Engineer: The target is a bacterial DUF6572 domain-containing protein: MSLDNTRIIDAVGIEAATGCTVLTITDHWDWEDEHTHLLALQEKLNSYFEFVESGQLAETRPGVSKGRVRINVVSRFPMPSVGRDLISKASDVARQIDIEVTTEHYAGSAPLQ
The starting antibody Fv is: VH: EVQLEQSGAELMKPGASVKISCKATGYINFFDYMEWIKQRPGHSLEWIGEINLLLGGDYYNEKVKGKVTFTADASSNTAYMQLSSLTSEDSAVYYCARGLFYLRYWGQGTTLTVSS VL: DIELTQSPATLSVTPGDSVSLSCRASQSVRNYLHWYQQKSHESPRLLIKYYNKKRSGIPSRFSGSGSGTDFTLSINSVETEDFGVYFCQQYYQRPITFGGGTKLDIK

Predicted complex (target, then binder):
């Protein structure tokens, strides 16, 4: 499961329509243990913030520093209110370093784009 | 604009326990941990551990396992570090600090003296 | 644990000299190395985050370089306010570790 290793950047891509660099967190965990899930997600988000702020993203993908960066959390299971609250707080932190945080729910039957 | 205000100096006897507080004002980066650092006179900085103020998760340096306990009161933005079974080796200045993996904000330090 | 070794332990200079302070990690910390200044009877103060990114308000005479295991803090034309102890710190992994410090003294 992708939250099993919070130090890994699951995907890096460019959104063609906007030129935005998108860093994807894949979250395949259910929400039976909400507290453990929130801690893992928070650590994963922090690792992504650090990947951008440390300059590692720019080294891996020259030219990305010219464009916007967005972190997209793709959840297998519907995110409960405590998860949405965490994402809201993460968005506030991310704006301080010019990063947007978004979420989407992958319904399970369609492949991720 | 975060400010960290620590409780005052403590003079303690060996074997006692002490609780040091660190209150954060001006906020807001709750996606960080409150870090606790020890500095003995003439020595480098030693990481004691950290507590997540939002979620309560904590991590301790293995060297201090069993000696230190972290707690936090989210309603007052205050973190606490309790040291037990004090010895002269616990005499030091103790700092709280915050930031995203780097320590941007530091408390003023709390001097603990353990004297027999 | 990742050990950080700072050298030299003490550096005695005259204001106006340029100096380099070394921090060597026992294994790679990538870019996750930070520098602090501690003046006598004060809390440490962040100077540089992620090896080369100066905190707002830090004078241009300070700079950081390196990567992986070998890092350098440079001070061009040392001023009297720069004297104190300098620490490196990593948080690539727990536990957080600090170097032993380099004391910058007036000669």
């Amino acid at each position: 499961m992708s939250l099993d290793n919070t130090r890994i950047i699951d995907a890096v891509g460019i959104e063609a329509a906007t030129g935005c660099t998108v860093l994807t967190i894949t979250d395949h965990w259910d929400w039976e243990d909400e507290h453990t899930h929130l801690l893992a997600l928070q650590e994963k988000l922090n690792s992504y913030f650090e990947f951008v702020e440390s300059g590692q993203l720019a080294e891996t993908r020259p030219g990305v520093s010219k464009g916007r960066v967005r972190i997209n959390v793709v959840s297998r299971f519907p995110m409960p209110s405590v998860g949405r609250d965490l994402i809201s707080k993460a968005s506030d932190v991310a704006r301080q370093i010019d990063i947007e945080v978004t979420t989407e729910h992958y319904a399970g039957s369609a492949p991720l784009q | 604009e975060v400010q960290l205000e620590q409780s005052g100096a403590e003079l303690m006897k060996p074997g006692a326990s002490v609780k040091i507080s660190c209150k954060a004002t001006g906020y807001i980066n709750f996606f960080d941990y409150m870090e606790w650092i020890k500095q003995r006179p003439g020595h480098s900085l030693e990481w004691i551990g950290e507590i997540n103020l939002l979620l309560g998760g904590d991590y301790y340096n293995e060297k201090v396992k069993g000696k230190v306990t972290f707690t936090a009161d989210a309603s007052s933005n205050t973190a606490y570090m309790q040291l037990s079974s004090l010895t002269s080796e616990d005499s030091a200045v103790y700092y709280c600090a915050r930031g995203l993996f780097y320590l941007r904000y530091w408390g003023q330090g709390t001097t603990l003296t353990v004297s027999s | 644990d990742i050990e950080l070794t700072q050298s030299p332990a003490t550096l005695s200079v005259t204001p106006g000299d340029s100096v380099s302070l070394s921090c060597r990690a026992s294994q790679s910390v990538r870019n996750y190395l930070h520098w602090y200044q501690q003046k006598s009877h004060e809390s440490p103060r962040l100077l540089i985050k992620y090896y080369n990114k100066k905190r707002s308000g830090i004078p241009s005479r300070f700079s950081g370089s390196g990567s992986g295991t070998d890092f350098t803090l440079s001070i061009n034309s040392v001023e009297t306010e720069d004297f104190g102890v300098y620490f490196c710190q990593q948080y690539y992994q727990r536990p957080i570790t600090f170097g032993g410090g380099t004391k910058l003294d007036i000669k």
Where does it sit?

Analyst: On a mostly helical site. The structures and binding effects are model predictions, and experiments could disagree with them. Numbering is sequential along each chain; antibody residues carry VH or VL, and unmarked residues are the target's. VH F31 nestles among Q42, L45, L86, K89, A90 and V93, while VH L55 covers L38 and L39. Alongside runs an acidic stretch: E43 pairs with VL R94, and aromatic side chains lie against E50 and E53.

Engineer: The first round is VH N52S + VL K53M. The asparagine in CDR-H2 hydrogen-bonds to Q42, and the lysine in CDR-L2 rests against S54. What happens?

Analyst: The variant is expected to be a stronger binder and becomes the reference, the design to beat. Both new residues keep those contacts, and hydrogen bonds appear from the VH F31 backbone to Q42 and from VH Y102 to E53. The loops may settle better, but neither mutation can be credited alone.

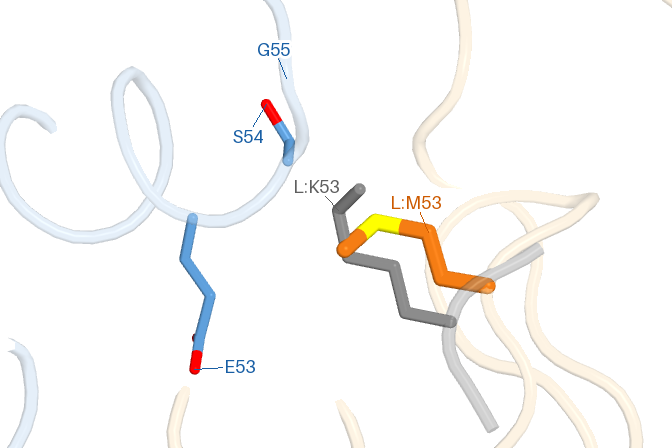
VL K53M beside E53, S54 and G55, with the old side chain gray, the new one orange and target residues blue. Only one of the repeated predictions is pictured each time, with dashes for its possible hydrogen bonds; a bond that most other predictions lack is treated as absent in the text.

Engineer: What about VH Y102L + VL Y32M + VL Y50K? These tyrosines bond to E53, contact E50 and Q56, and cover E50, E53 and S54, respectively.

Analyst: Expect a much weaker binder, with no reliable placement on the target. Losing three rings and their hydroxyls probably strips too much from the acidic stretch.

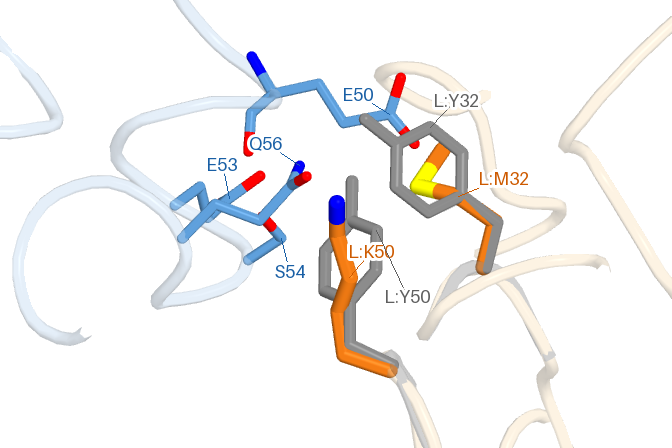
VL Y50K + VL Y32M overlaid on the reference pose near E50, E53, S54 and Q56.

Engineer: Take VH Y102I + VL N31D. The tyrosine bonds to E53; the CDR-L1 asparagine bonds to the S54 backbone and touches Q56.

Analyst: This pair is expected to be a weaker binder, and its position is uncertain. Isoleucine cannot hydrogen-bond through its side chain, and aspartate brings negative charge toward an acidic surface. Either could be responsible.

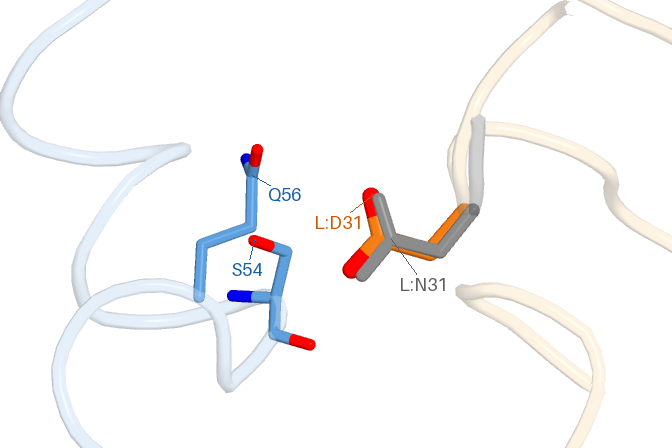
VL N31D overlaid on the reference pose beside S54 and Q56.

Engineer: And VH F101N alone? That CDR-H3 ring lies against N46, S47 and E50.

Analyst: The prediction is a weaker binder. Asparagine touches and hydrogen-bonds to E50 but gives up N46 and S47, and VH F31 loses K89. In this setting, the new bond apparently fails to repay the lost packing.

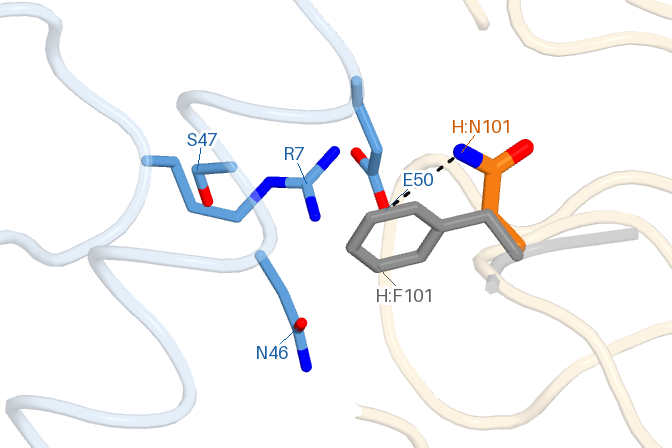
VH F101N with R7, N46, S47 and E50.

Engineer: In CDR-L3, VL Y91 only grazes R7. How does VL Y91Q fare?

Analyst: It is expected to be a comparable binder, so the reference stays. Glutamine has no lasting target contact. Elsewhere, VH F101 trades N46 for F49 and E53, VL N31 bonds to Q56, VH Y102 loses its E53 bond, and VL M53 leaves S54. These shifts seem to cancel.

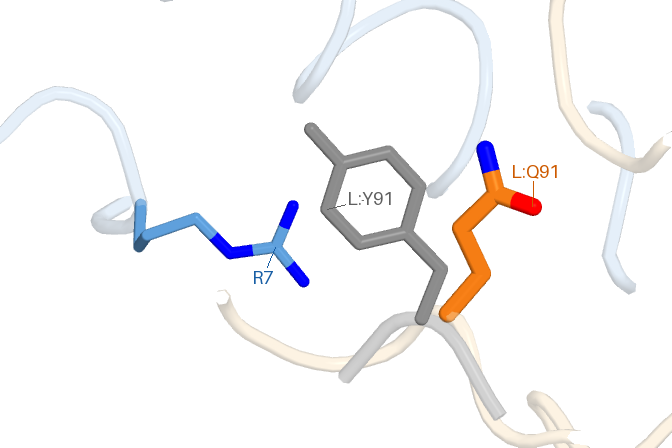
VL Y91Q near R7.

Engineer: Next is VH F30L + VL Y32H + VL Y50L. The CDR-H1 phenylalanine brushes Q42, and both tyrosines lie against E50 and its neighbors.

Analyst: A weaker binder is expected, without a dependable docking position. Leucine at VL 50 offers the glutamates no polar partner, which may matter, though the other mutations cloud the cause.

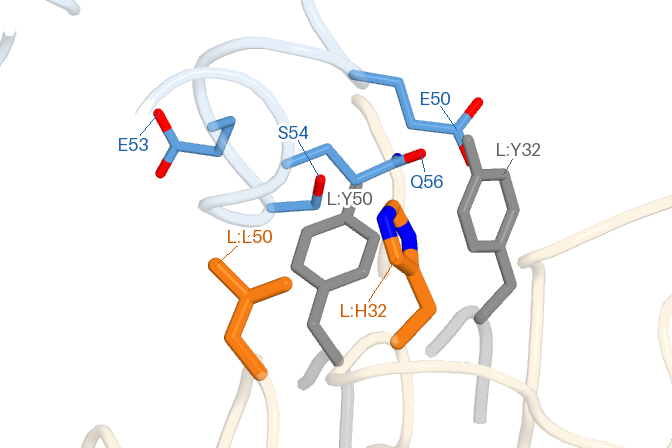
VL Y32H + VL Y50L with E50, E53, S54 and Q56.

Engineer: How about VH L54Y + VH Y102D + VL N31D? The leucine leans on K89, and the others bond to E53 and the S54 backbone.

Analyst: That design is expected to be a far weaker binder, and no clear arrangement emerges. Repulsion between two new carboxylates and the acidic helix is plausible. The effect of the tyrosine at VH 54 can't be separated out.

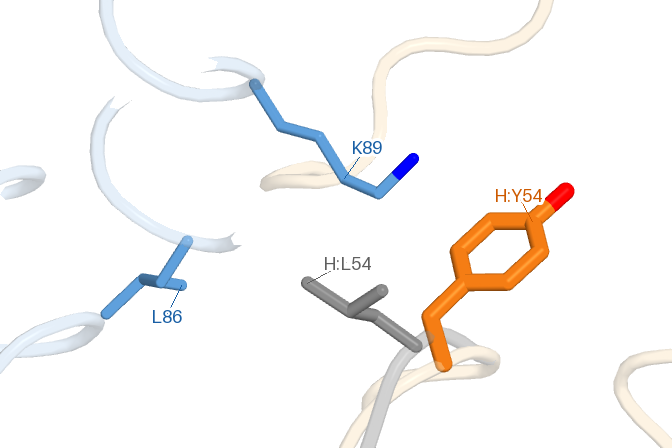
VH L54Y beside L86 and K89.

Engineer: Consider VH Y27F + VL Y50V + VL Y91N. Those tyrosines bond to Q96, cover E50, E53 and S54, and skim R7, in that order.

Analyst: The expectation is a much weaker binder, with no trustworthy pose. Phenylalanine lacks the hydroxyl for Q96, and valine is probably too short to span the surface under VL Y50, but the blame remains shared.

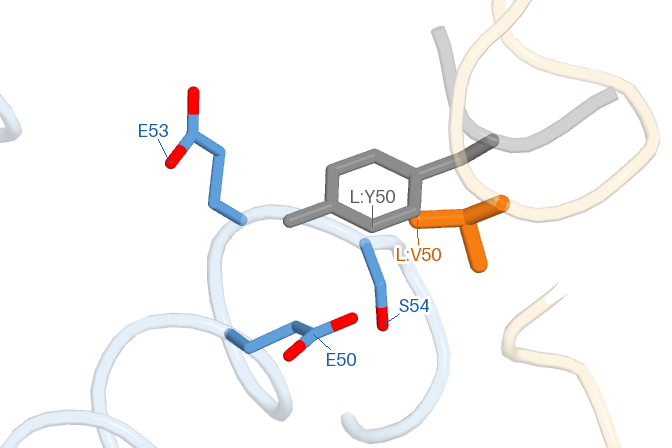
VL Y50V with E50, E53 and S54.

Engineer: What does VH F101I do in place of the ring against N46, S47 and E50?

Analyst: It is expected to make a far weaker binder, whose placement is unresolved. Hydrophobicity alone evidently isn't enough. Branched isoleucine offers neither phenylalanine's flat face nor asparagine's hydrogen bond, which may explain the drop.

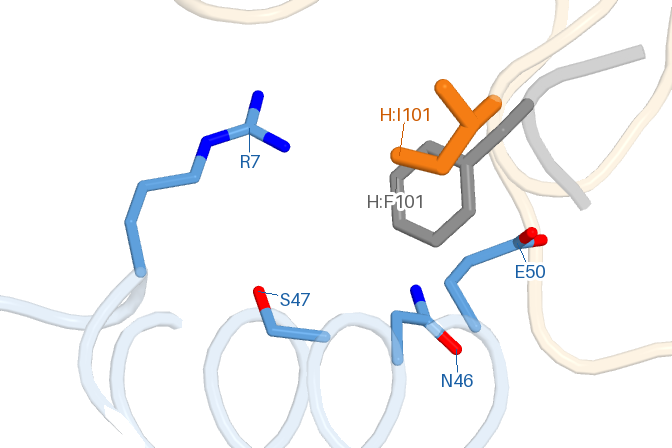
VH F101I with R7, N46, S47 and E50.

Engineer: And VL Y91W, at the tyrosine that just reaches R7?

Analyst: Here a much weaker binder is predicted, with no convincing pose. So marginal a target contact doesn't explain that. Since glutamine is tolerated, the bulky indole may crowd neighboring antibody loops.

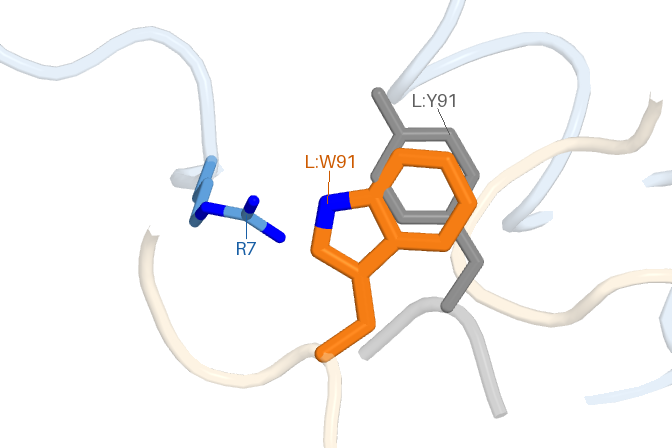
VL Y91W near R7.

Engineer: Now VL Y32K. The tyrosine lies against E50 and Q56 and hydrogen-bonds to Q56.

Analyst: This one is expected to be a much stronger binder, and it becomes the reference. Lysine stays against E50 and forms a salt bridge with it. The position loses Q56, as does the hydrogen bond from VL R30, so pairing with the glutamate appears worth more. Methionine and histidine, seen here only in combinations, lack that dependable positive charge.

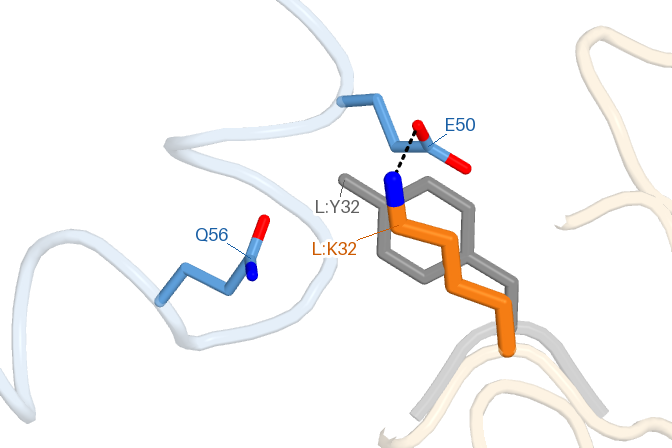
VL Y32K with E50 and Q56.

Engineer: VH S52 hydrogen-bonds to Q42. What comes of VH S52L?

Analyst: Expect a binder of about equal strength, leaving the reference in place. Leucine rests against Q42, the VH F30 backbone picks up a bond to Q42, and VH F31 reaches F49. Those gains plausibly offset the lost serine bond.

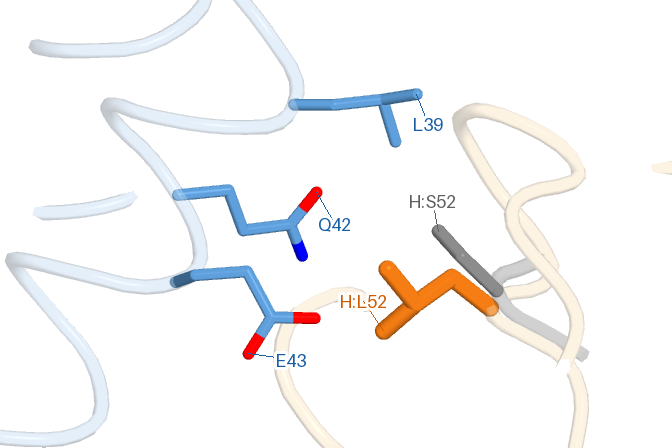
VH S52L with L39, Q42 and E43.

Engineer: Then VH F101N + VL Y50H? The phenylalanine now contacts N46 and E50; the tyrosine bonds to E50 and lies against S54.

Analyst: Together they are expected to give a far weaker binder. Both new residues bond to E50, and histidine also bonds to Q56. But S54 loses its ring, VH Y102 slips from E53 to E50, and VH L100 moves from F49 to E43. The added bonds seem to come at the cost of the wider fit.

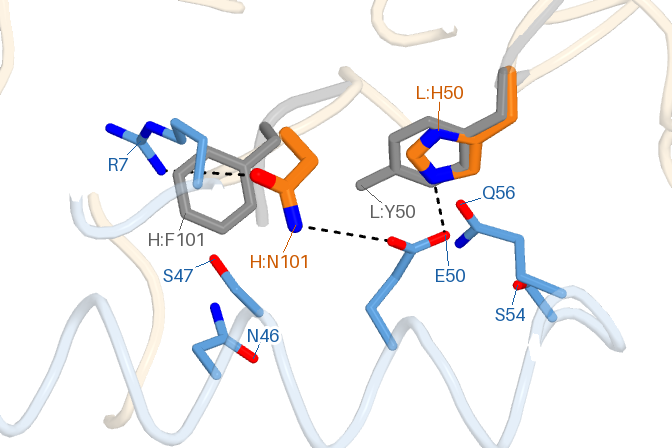
VL Y50H + VH F101N, with the earlier binder overlaid on the new pose, near R7, N46, S47, E50, S54 and Q56.

Engineer: What about VH F30P + VH F101N + VL Q93D? VH F30 brushes Q42, VH F101 contacts N46 and E50, and VL Q93 grazes R7.

Analyst: The trio is expected to be a stronger binder and takes over as the reference. Proline meets V93, asparagine touches and bonds to E50, and VL Y50 gains E53. Aspartate still only grazes R7. Proline may steady CDR-H1, but no mutation is isolated. Given its earlier showings, the value of VH F101N seems to depend on its surroundings.

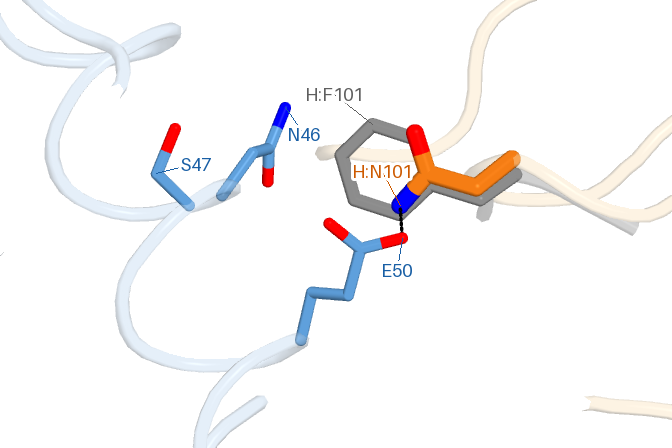
VH F101N with N46, S47 and E50.

Engineer: Take VH Y27T + VH L100S + VL Y51Q. VH Y27 bonds to Q96, VH L100 lies against N46 and F49, and VL Y51 skims E59.

Analyst: It is expected to be a similarly strong binder, and the reference holds. Threonine and glutamine keep no stable target contact, and serine scarcely reaches N46. The contacts don't explain why so little changes; these may be dispensable ones.

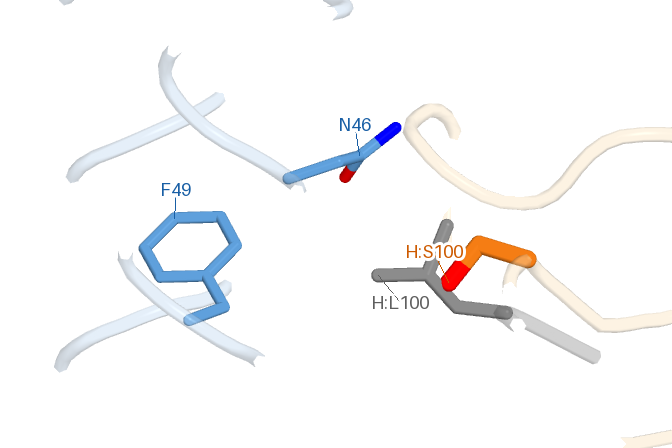
VH L100S with N46 and F49.

Engineer: And VH S52N + VH N101Y + VL Y50N? The serine bonds to Q42, the other two bond to E50, and VL Y50 also covers E53 and S54.

Analyst: A much weaker binder is expected. VH N52 keeps the Q42 bond, VH Y101 bonds to S47 and touches E50, and VL N50 retains only an E50 bond. VH Y33 loses its bond to E43, VH Y102 its packing against E53, and VL N31 its bond to S54. Removing the VL 50 ring is a likely contributor, though not an isolated one.

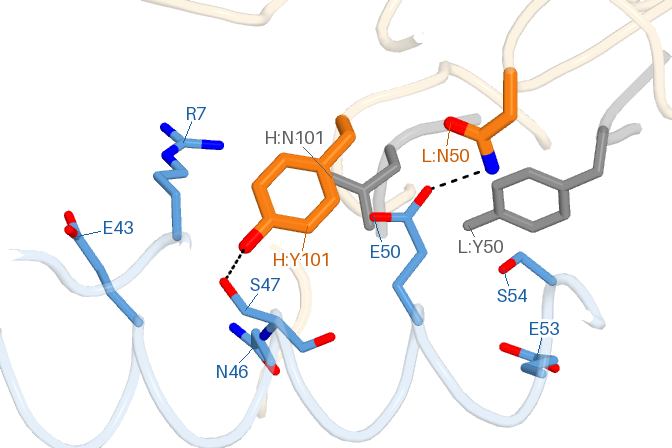
VH N101Y + VL Y50N with R7, E43, N46, S47, E50, E53 and S54.

Engineer: How does VH S52R + VH N101M fare, replacing hydrogen-bond partners of Q42 and E50?

Analyst: It is expected to be a far weaker binder. Arginine bonds to Q42 and the L39 backbone and forms a salt bridge with E43, while methionine touches E50 without bonding. Those gains don't account for the result. The lost E50 bond may matter, or arginine may fit awkwardly where VL R94 already pairs with E43.

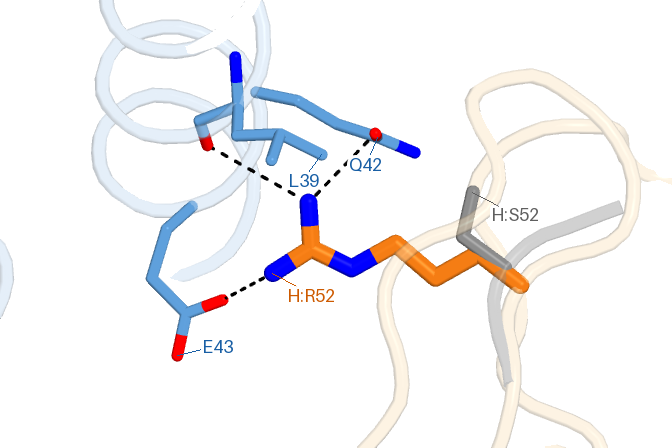
VH S52R with L39, Q42 and E43.

Engineer: Which design comes out best overall?

Analyst: The one carrying VH F30P + VH N52S + VH F101N + VL Y32K + VL K53M + VL Q93D. Its modelled interface is confident, and it is expected to be a much stronger binder than the start. Its sequence is: VH: EVQLEQSGAELMKPGASVKISCKATGYINPFDYMEWIKQRPGHSLEWIGEISLLLGGDYYNEKVKGKVTFTADASSNTAYMQLSSLTSEDSAVYYCARGLNYLRYWGQGTTLTVSS VL: DIELTQSPATLSVTPGDSVSLSCRASQSVRNKLHWYQQKSHESPRLLIKYYNMKRSGIPSRFSGSGSGTDFTLSINSVETEDFGVYFCQQYYDRPITFGGGTKLDIK

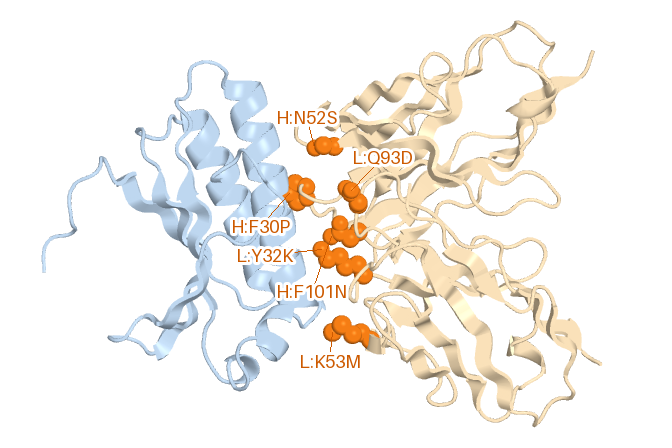
The final complex, with the target pale blue, the binder pale orange and the side chains that differ from the start as orange spheres.

Engineer: So what does this target want from a binder?

Analyst: The predictions favor hydrophobic anchors beside well-placed partners for the glutamates. VH F31 sits among L45, F49, L86 and A90, and VH L55 covers L38 and L39, though neither is varied here. The clearest gain is lysine at VL 32, pairing with E50, while VL K49 pairs with E53 and VL R94 with E43. Tyrosines at VL 50 and VH 102 supply both surface and hydrogen bonds; every variant replacing either is predicted weaker, always alongside other mutations.

VH 52 accepts serine or leucine against Q42. VH 101 suits phenylalanine or, in some surroundings, asparagine. The predictions argue against isoleucine there, tryptophan at VL 91 and, less directly, aspartate at VL 31 or VH 102. They also discourage adding hydrogen bonds or salt bridges without regard to the surrounding fit.